# A minibinder on the strands and helices of a prolyl aminopeptidase

The binder covers a largely nonpolar surface of an Actinomycetes prolyl aminopeptidase, where exposed strands lie between helices and loops carrying charged side chains. All structures and outcomes here are computed predictions, with no assay behind them.

Target sequence: MQTDSGWVDVPHARIYWEATGNPDGFPVLYLHGGPGSSLGQGGYRKRHDPRRFLTVGLDQRGCGRSTPAAYEDLDHLHDNTTQTLVQDIEAVRKHLGIEQCIVTGAS

Starting binder, 81 residues: SLFEEEKRLGLEVARSIAEALIARLPPEPEAKVYRVKSLSDLPGLPEEIREPVRAFLEEVLALGEPRVFIEVVPRRRRRRN

Predicted structure:
Amino acid sequence: MQTDSGWVDVPHARIYWEATGNPDGFPVLYLHGGPGSSLGQGGYRKRHDPRRFLTVGLDQRGCGRSTPAAYEDLDHLHDNTTQTLVQDIEAVRKHLGIEQCIVTGAS
Amino acid sequence: SLFEEEKRLGLEVARSIAEALIARLPPEPEAKVYRVKSLSDLPGLPEEIREPVRAFLEEVLALGEPRVFIEVVPRRRRRRN
């Protein structure tokens, strides 16, 4: 099982991502729940066979290991819209070269 | 409870984000998003992705989390010539 991680620069934020499993496996993009949530300690990674899948998670802007935290940049709290989050997710996907994937989320 | 309501709202937000992401894909005749909720949805998928989606769904079902959603975003296709 392999884990890689990094950040992608987007307007007003750096979006943390982590990829676990098989680099040649079928991509799975995990979306954590709404405000106040995050990838946490990585429990979502236990759901999938790391030999078959490349499981990618990201911390949405203002959450988790993405910077700034919501409390650190109150002037941009309005940036946390569905459209902005989609652009952040697309930036991560393109950074990793993912062209097709399963998109999943769980509480 | 408030805890269960927070989890439900979180899943709804994640699904909304996934649906919005798919809506931003270019309008192409061969582009299609597939919503998979059970094994009975698998025959509707393109053959090349059916097995990985089956394997993923089986793992999710084994975890007993029926509120997990799966949406498959197809690869951008080139015309064959």
């Amino acid at each position: 099982m392999q884990t890689d991680s990094g950040w992608v620069d987007v307007p007003h934020a750096r979006i943390y991502w982590e990829a676990t499993g098989n680099p040649d496996g079928f991509p799975v993009l995990y979306l954590h729940g709404g405000p106040g949530s995050s990838l946490g300690q990585g429990g979502y990674r236990k759901r999938h066979d790391p030999r078959r899948f490349l499981t990618v998670g990201l911390d949405q802007r203002g959450c988790g290991r993405s910077t700034p935290a919501a409390y650190e940049d109150l002037d941009h709290l309005h940036d946390n819209t569905t459209q902005t989050l989609v652009q952040d997710i697309e930036a991560v996907r393109k950074h990793l070269g993912i062209e097709q994937c399963i998109v999943t989320g769980a509480s | 409870s408030l805890f269960e309501e927070e989890k439900r709202l979180g899943l709804e937000v994640a699904r909304s984000i996934a649906e919005a992401l798919i809506a931003r894909l270019p309008p192409e005749p061969e582009a299609k998003v597939y919503r998979v909720k059970s094994l009975s949805d698998l025959p509707g998928l393109p053959e090349e992705i059916r097995e990985p989606v089956r394997a993923f769904l089986e793992e999710v079902l084994a975890l007993g989390e029926p509120r997990v959603f799966i949406e498959v975003v197809p690869r951008r296709r080139r015309r064959r010539n």

Each design is compared with the parent sequence, the best so far. Swapped residues always belong to the binder, and the residues they touch belong to the target.

## The pocket beneath the third helix

The first design is I17F/F56Q. In the binder's first helix, I17 rests on L31 and L85; in its third, F56 sits among V28, H48, F53, I102 and T104. The pair is predicted to destabilize the complex severely. No reliable binding mode emerges, perhaps because a polar amide suits the pocket badly, though the added bulk at 17 may also matter.

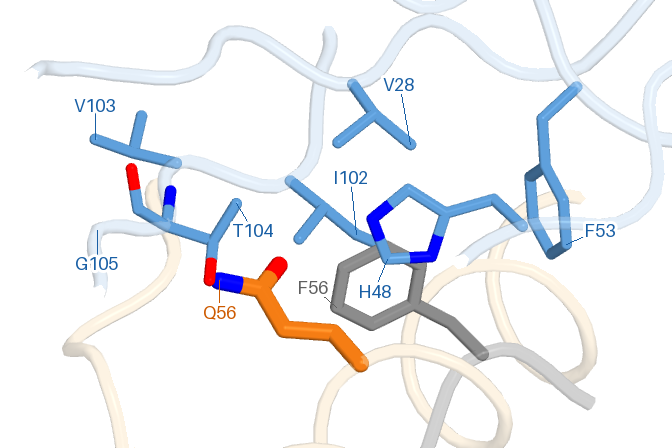
F56Q, overlaid on the parent's pose near target V28, H48, F53 and I102, with the old side chain gray, the new one orange and the target blue. Each close-up shows one of several predicted models, with close polar atoms joined by dashes; the text goes by what most predictions agree on, which may be fewer bonds.

F56Y alone adds a hydroxyl to the ring in that pocket. It is a poorer predicted binder, and its placement is uncertain. The hydroxyl may lack room or a hydrogen-bond partner.

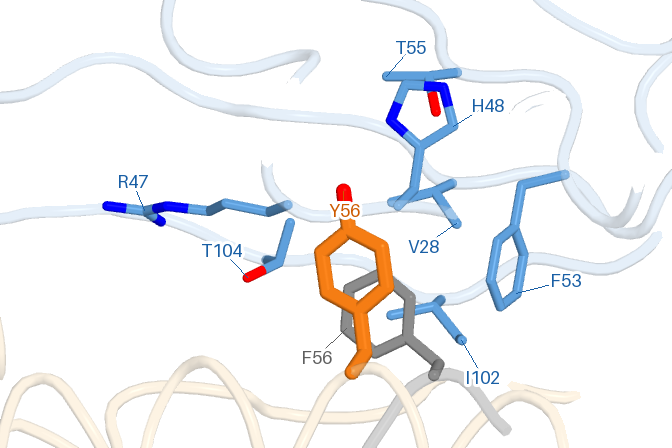
F56Y among target V28, H48, F53 and I102.

L11N/A20N/F56W/V68T enlarges the pocket ring and makes three marginal contacts polar: L11 grazes G105 and A106, A20 grazes T82 and V86, and V68 lies near R47 and T104–A106. The design comes out behind in the prediction. With no dependable pose, crowding cannot be separated from added polarity.

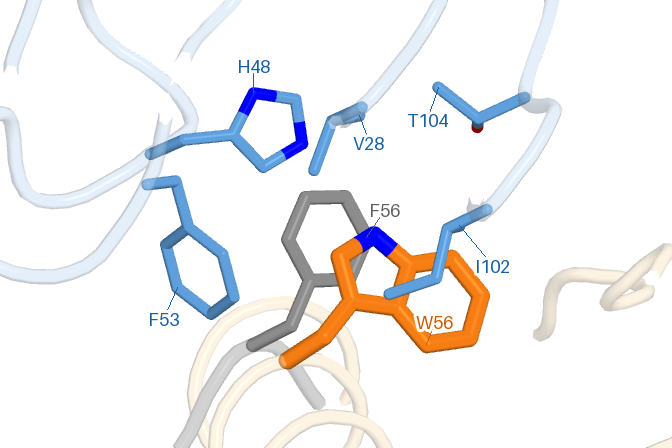
F56W among target V28, H48, F53 and I102.

K7R/F56W pairs the same pocket swap with one at K7, which brushes S107. This too is predicted to destabilize the complex, leaving the pose unresolved. Since K7R is conservative, an oversized tryptophan is the likelier cause.

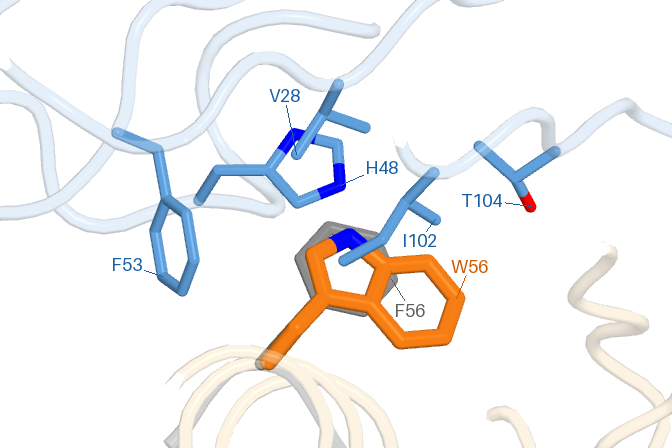
F56W in the K7R/F56W design, with target V28, F53 and I102.

F56L replaces the pocket ring with a smaller aliphatic group. The result is a much poorer predicted binder that finds no settled position. Hydrophobicity alone seems insufficient; the pocket probably needs phenylalanine's size and flat shape.

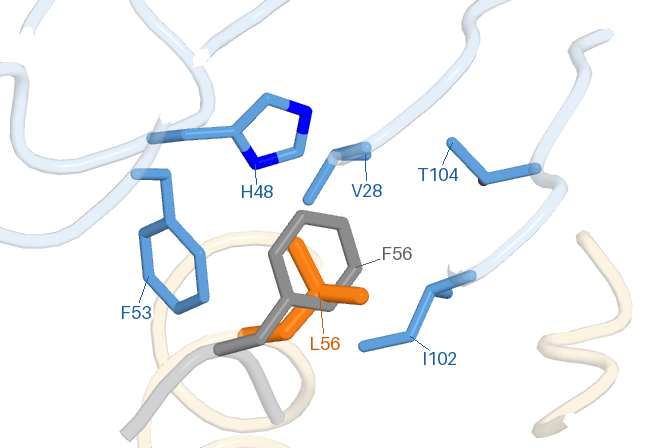
F56L among target V28, H48, F53 and I102.

## The rim and the first helix

In A55E/P74Y, the old alanine lies against R52, while the proline, in the binder's second strand, skims E99 and Q100. The design comes out ahead in the prediction and becomes the parent sequence. E55 stays against R52 and Y74 settles on Q100, although binder E51 loses its salt bridge to R52 and binder L21 leaves V86. An acid beside arginine and a strand freed of proline could both help.

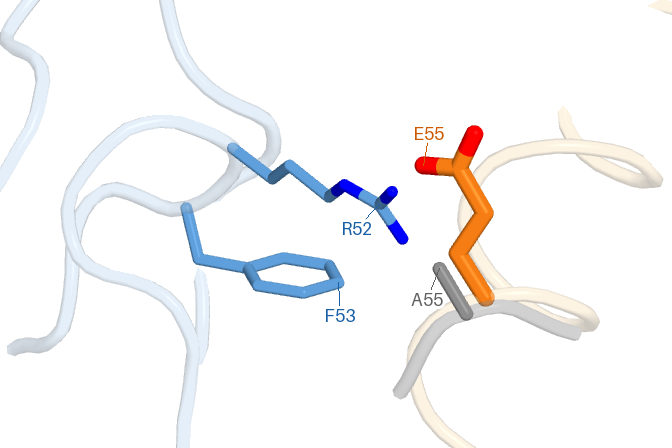
A55E beside target R52 and F53.

R76T changes a loop residue with no persistent target contact. Predicted binding is essentially unchanged, so the parent sequence stays. Threonine finds no partner either, suggesting that this side chain matters little.

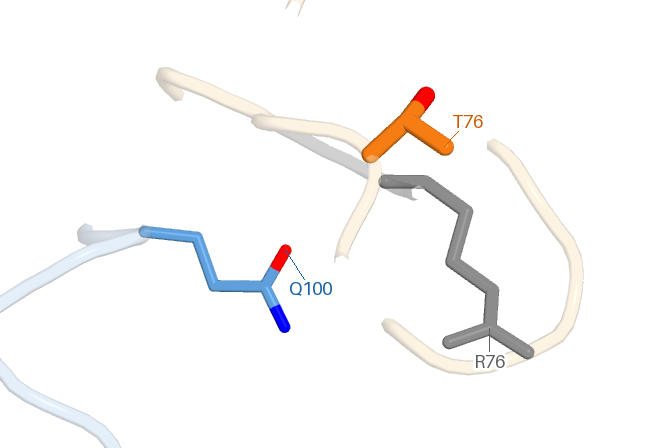
R76T with target Q100.

A14P/E48Y alters a first-helix alanine just touching L31 and a loop glutamate just touching Q100. The design falls far behind in the prediction, without a credible pose. Proline cannot donate a helical hydrogen bond and may distort the helix, but its effect is not isolated.

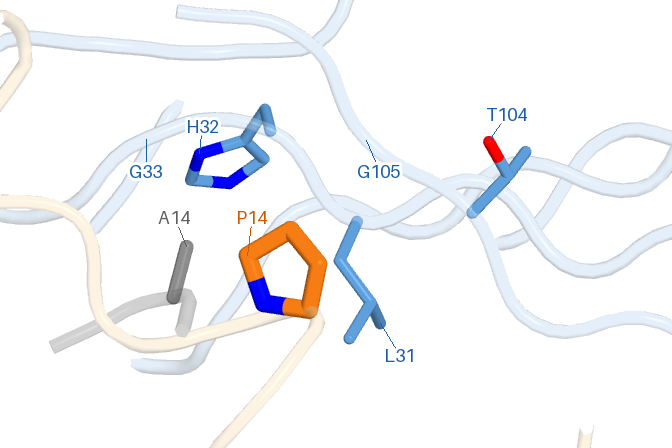
A14P, overlaid on the parent's pose near target L31, H32 and G33.

Next comes I17A/L21V/V72I/Y74M. In the parent, I17 meets L31 and I89, L21 meets V103, V72 skims C101 and I102, and Y74 covers Q100. The combination is a poorer predicted binder. A17 reaches only L85 and V21 scarcely reaches V86. I72 now presses on I102, M74 keeps Q100, and binder R75 gains a backbone bond to E99, but these apparently cannot offset the shortened helix side chains.

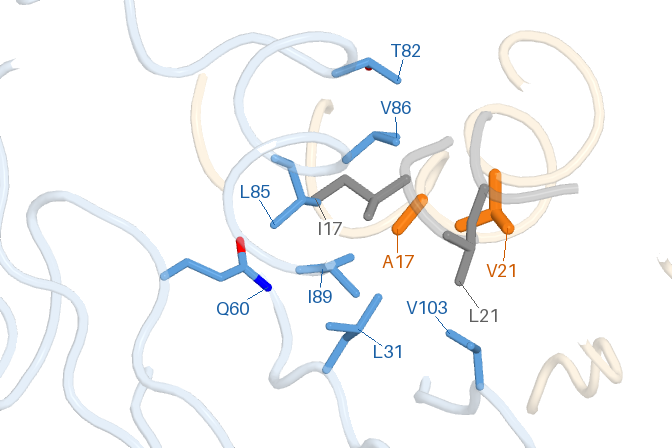
I17A and L21V facing target L31, L85, V86, I89 and V103.

## The strand-to-strand seam

V68A trims a second-strand residue that lightly touches T104, G105 and A106. It is predicted to stabilize the complex and is carried forward. Alanine still skims G105 and A106, and binder L21 regains V86. The smaller group may let the binder seat more comfortably.

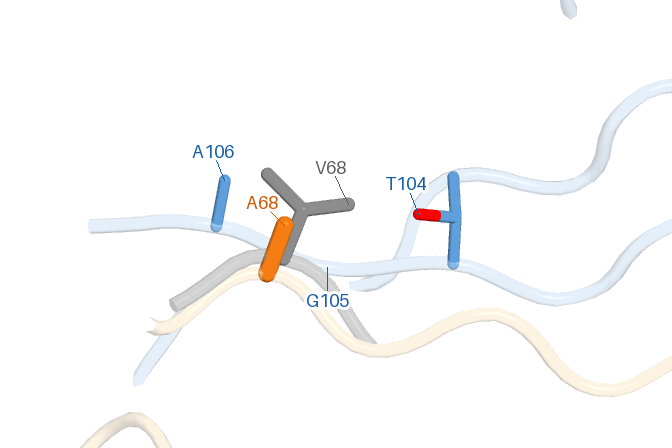
V68A beside target T104, G105 and A106.

L11Q/E59F/F69T/R75Q changes several established contacts. L11 rests on A106; E59 hydrogen-bonds to H48 and the D49 backbone; F69 covers V103–G105 and bonds through its backbone; R75 engages E99. The design comes out behind in the prediction. Q11 and T69 disengage, Q75 keeps only glancing contacts, and F59 lies on R47 and H48 without hydrogen bonds. Binder I70 gains I102, but the combined losses probably outweigh it.

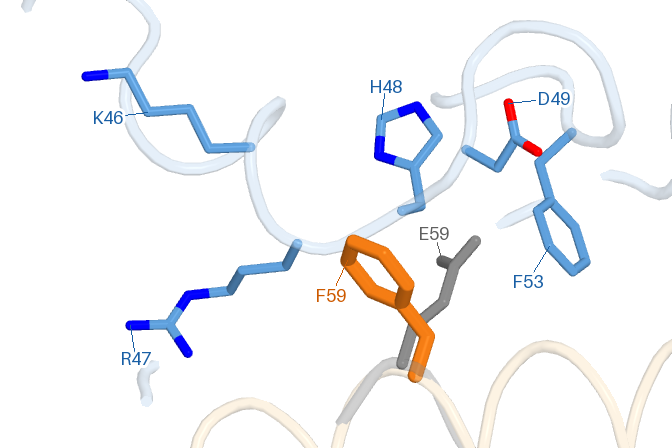
E59F near target R47, H48, D49 and F53.

## The helical faces

In V13R/I17L/L63S/P66A, the old I17 touches L31 and L85, L63 touches R47, and V13 and P66 have no lasting partners. This is a better predicted binder and the new parent sequence. R13 reaches G34 and P35, and L17 spans L31, Q60, L85 and I89, while S63 and A66 stay clear. Fuller coverage by the first helix plausibly explains the gain.

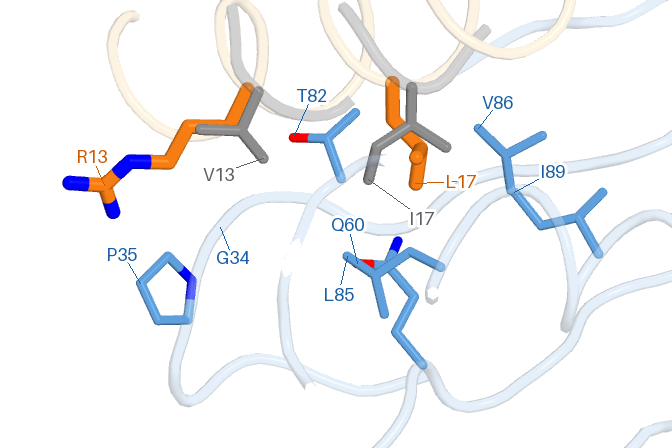
I17L and V13R with target G34, P35, Q60, L85 and I89.

G10H/F56I adds a side chain where glycine skims G33 and G34, and changes the pocket phenylalanine. The prediction puts it far behind. H10 touches G33, G34 and S107 and bonds to the G34 backbone. I56 stays in the pocket but misses T104, and binder E59 loses its bond to D49. Despite new contacts nearby, poor pocket filling is a likely cause, as with leucine, though histidine may contribute.

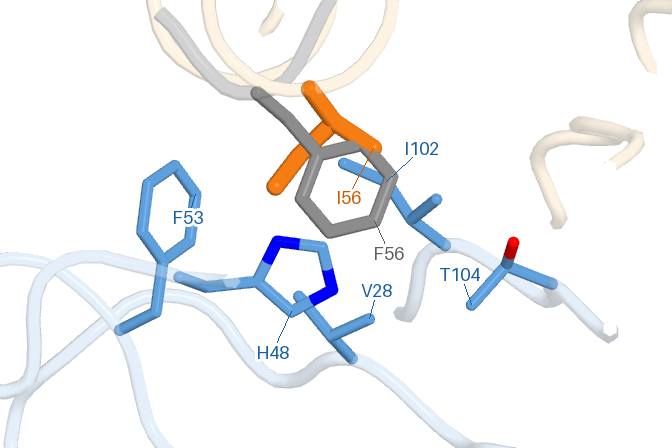
F56I among target V28, H48, F53, I102 and T104.

L17I/E30G/Y34F/R67L changes the leucine spanning L31, Q60, L85 and I89, two residues away from the interface, and an arginine brushing G105 and A106. It is predicted to destabilize the complex strongly. I17 misses Q60 and I89, L67 loses contact, and binder L11 and A14 leave A106 and L31. Leucine may fit position 17 better, but the other swaps share the suspicion.

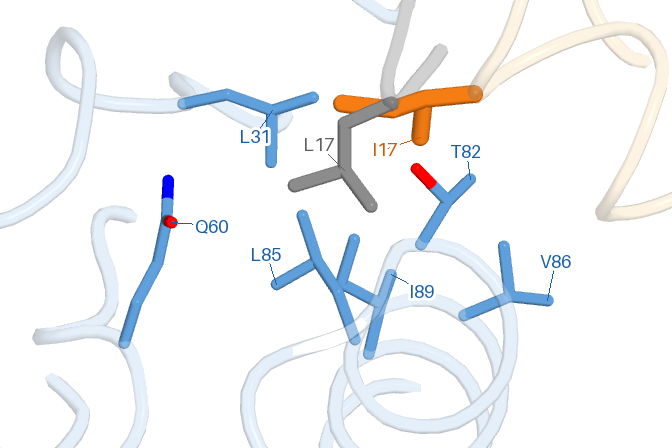
L17I facing target L31, Q60, L85 and I89.

## The second strand and its approach loop

P43E/E65P changes a second-helix proline with no target partner and a loop glutamate salt-bridged to R47. The pair comes out ahead in the prediction and is kept. Neither new residue holds a target contact, and binder R13 leaves P35. However, binder R67 gains a backbone bond to S107, A68 settles on A106 and Y74 on Q100. Proline may stiffen the loop in a shape that extends strand pairing.

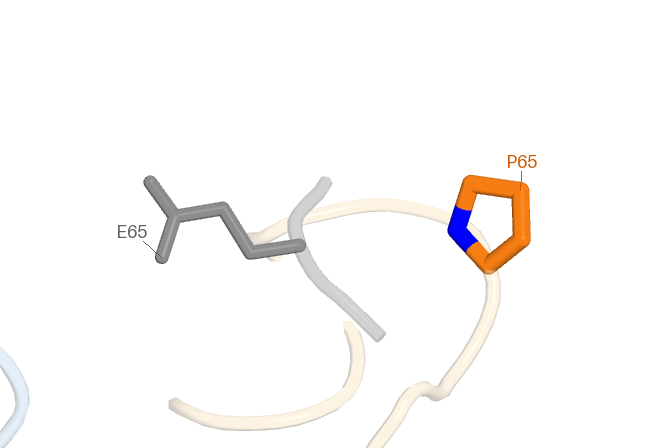
E65P, with the old binder overlaid on the new pose and no target residue close enough to draw.

F69M/R75S replaces the ring over V103–G105 and an arginine that now salt-bridges E90 and bonds to the E99 backbone. The result is a far poorer predicted binder. M69 disengages, S75 only skims E99 and Q100, and the binder's first helix loses L31 and S107. Weakening both ends of the strand probably loosens the whole interface.

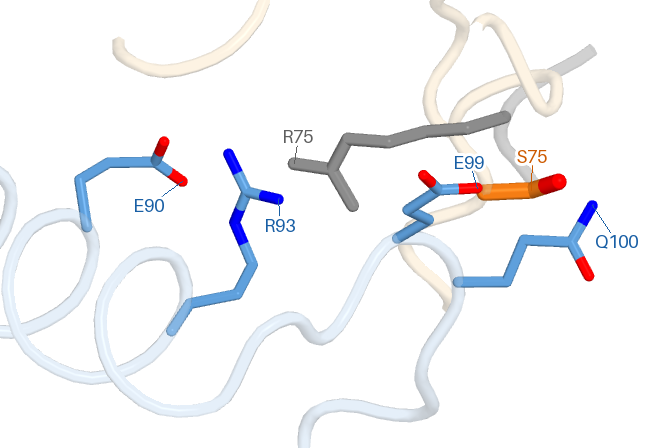
R75S near target E90, R93, E99 and Q100.

E71I changes a residue whose backbone hydrogen-bonds to V103. The swap is predicted to stabilize the complex and is retained. That bond persists, binder R75 gains a backbone bond to Q100, and binder L21 loses I89. Isoleucine adds no contact of its own, so its preference for strands may be the reason.

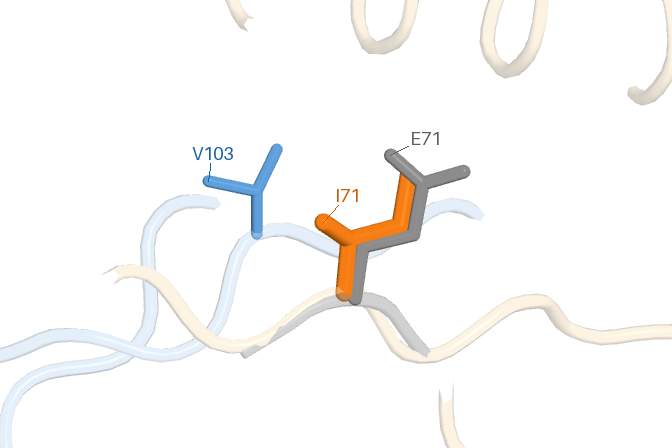
E71I beside target V103.

## The interface as a whole

The best design carries V13R/I17L/P43E/A55E/L63S/E65P/P66A/V68A/E71I/P74Y. It is a far better predicted binder than the start, with a confidently modelled interface.

Final sequence: SLFEEEKRLGLERARSLAEALIARLPPEPEAKVYRVKSLSDLEGLPEEIREPVREFLEEVLASGPARAFIIVVYRRRRRRN

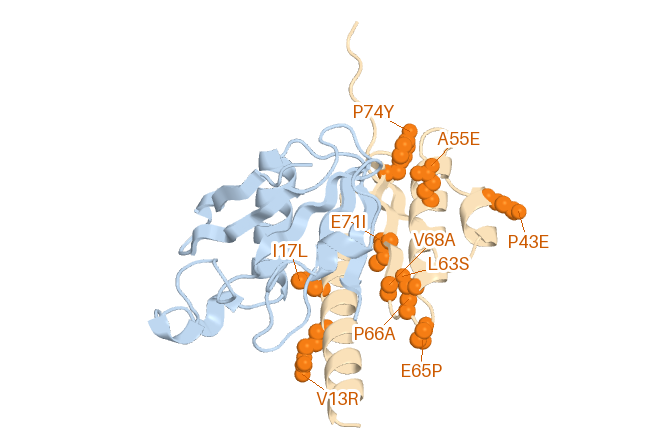
The final complex, with the target pale blue, the binder pale orange and side chains that differ from the start as orange spheres.

The predictions favor phenylalanine at binder position 56, in the pocket of target V28, H48, F53, I102 and T104; every design replacing it falls behind. They also favor a binder strand paired with target C101–S107, with a small residue at 68, a ring at 69, isoleucine at 71 and arginine at 75 reaching target E90. On the first helix, leucines at 17 and 21 cover target L31, L85, V86 and I89. At the rim, binder E55 pairs with target R52 and binder E59 with target H48, while the salt bridge to target R47 appears dispensable.

The predictions argue against resizing or adding polarity to the pocket residue. On the weaker evidence of combined swaps, they also discourage shortening the first helix's leucines, placing proline within that helix, and removing binder F69 and R75.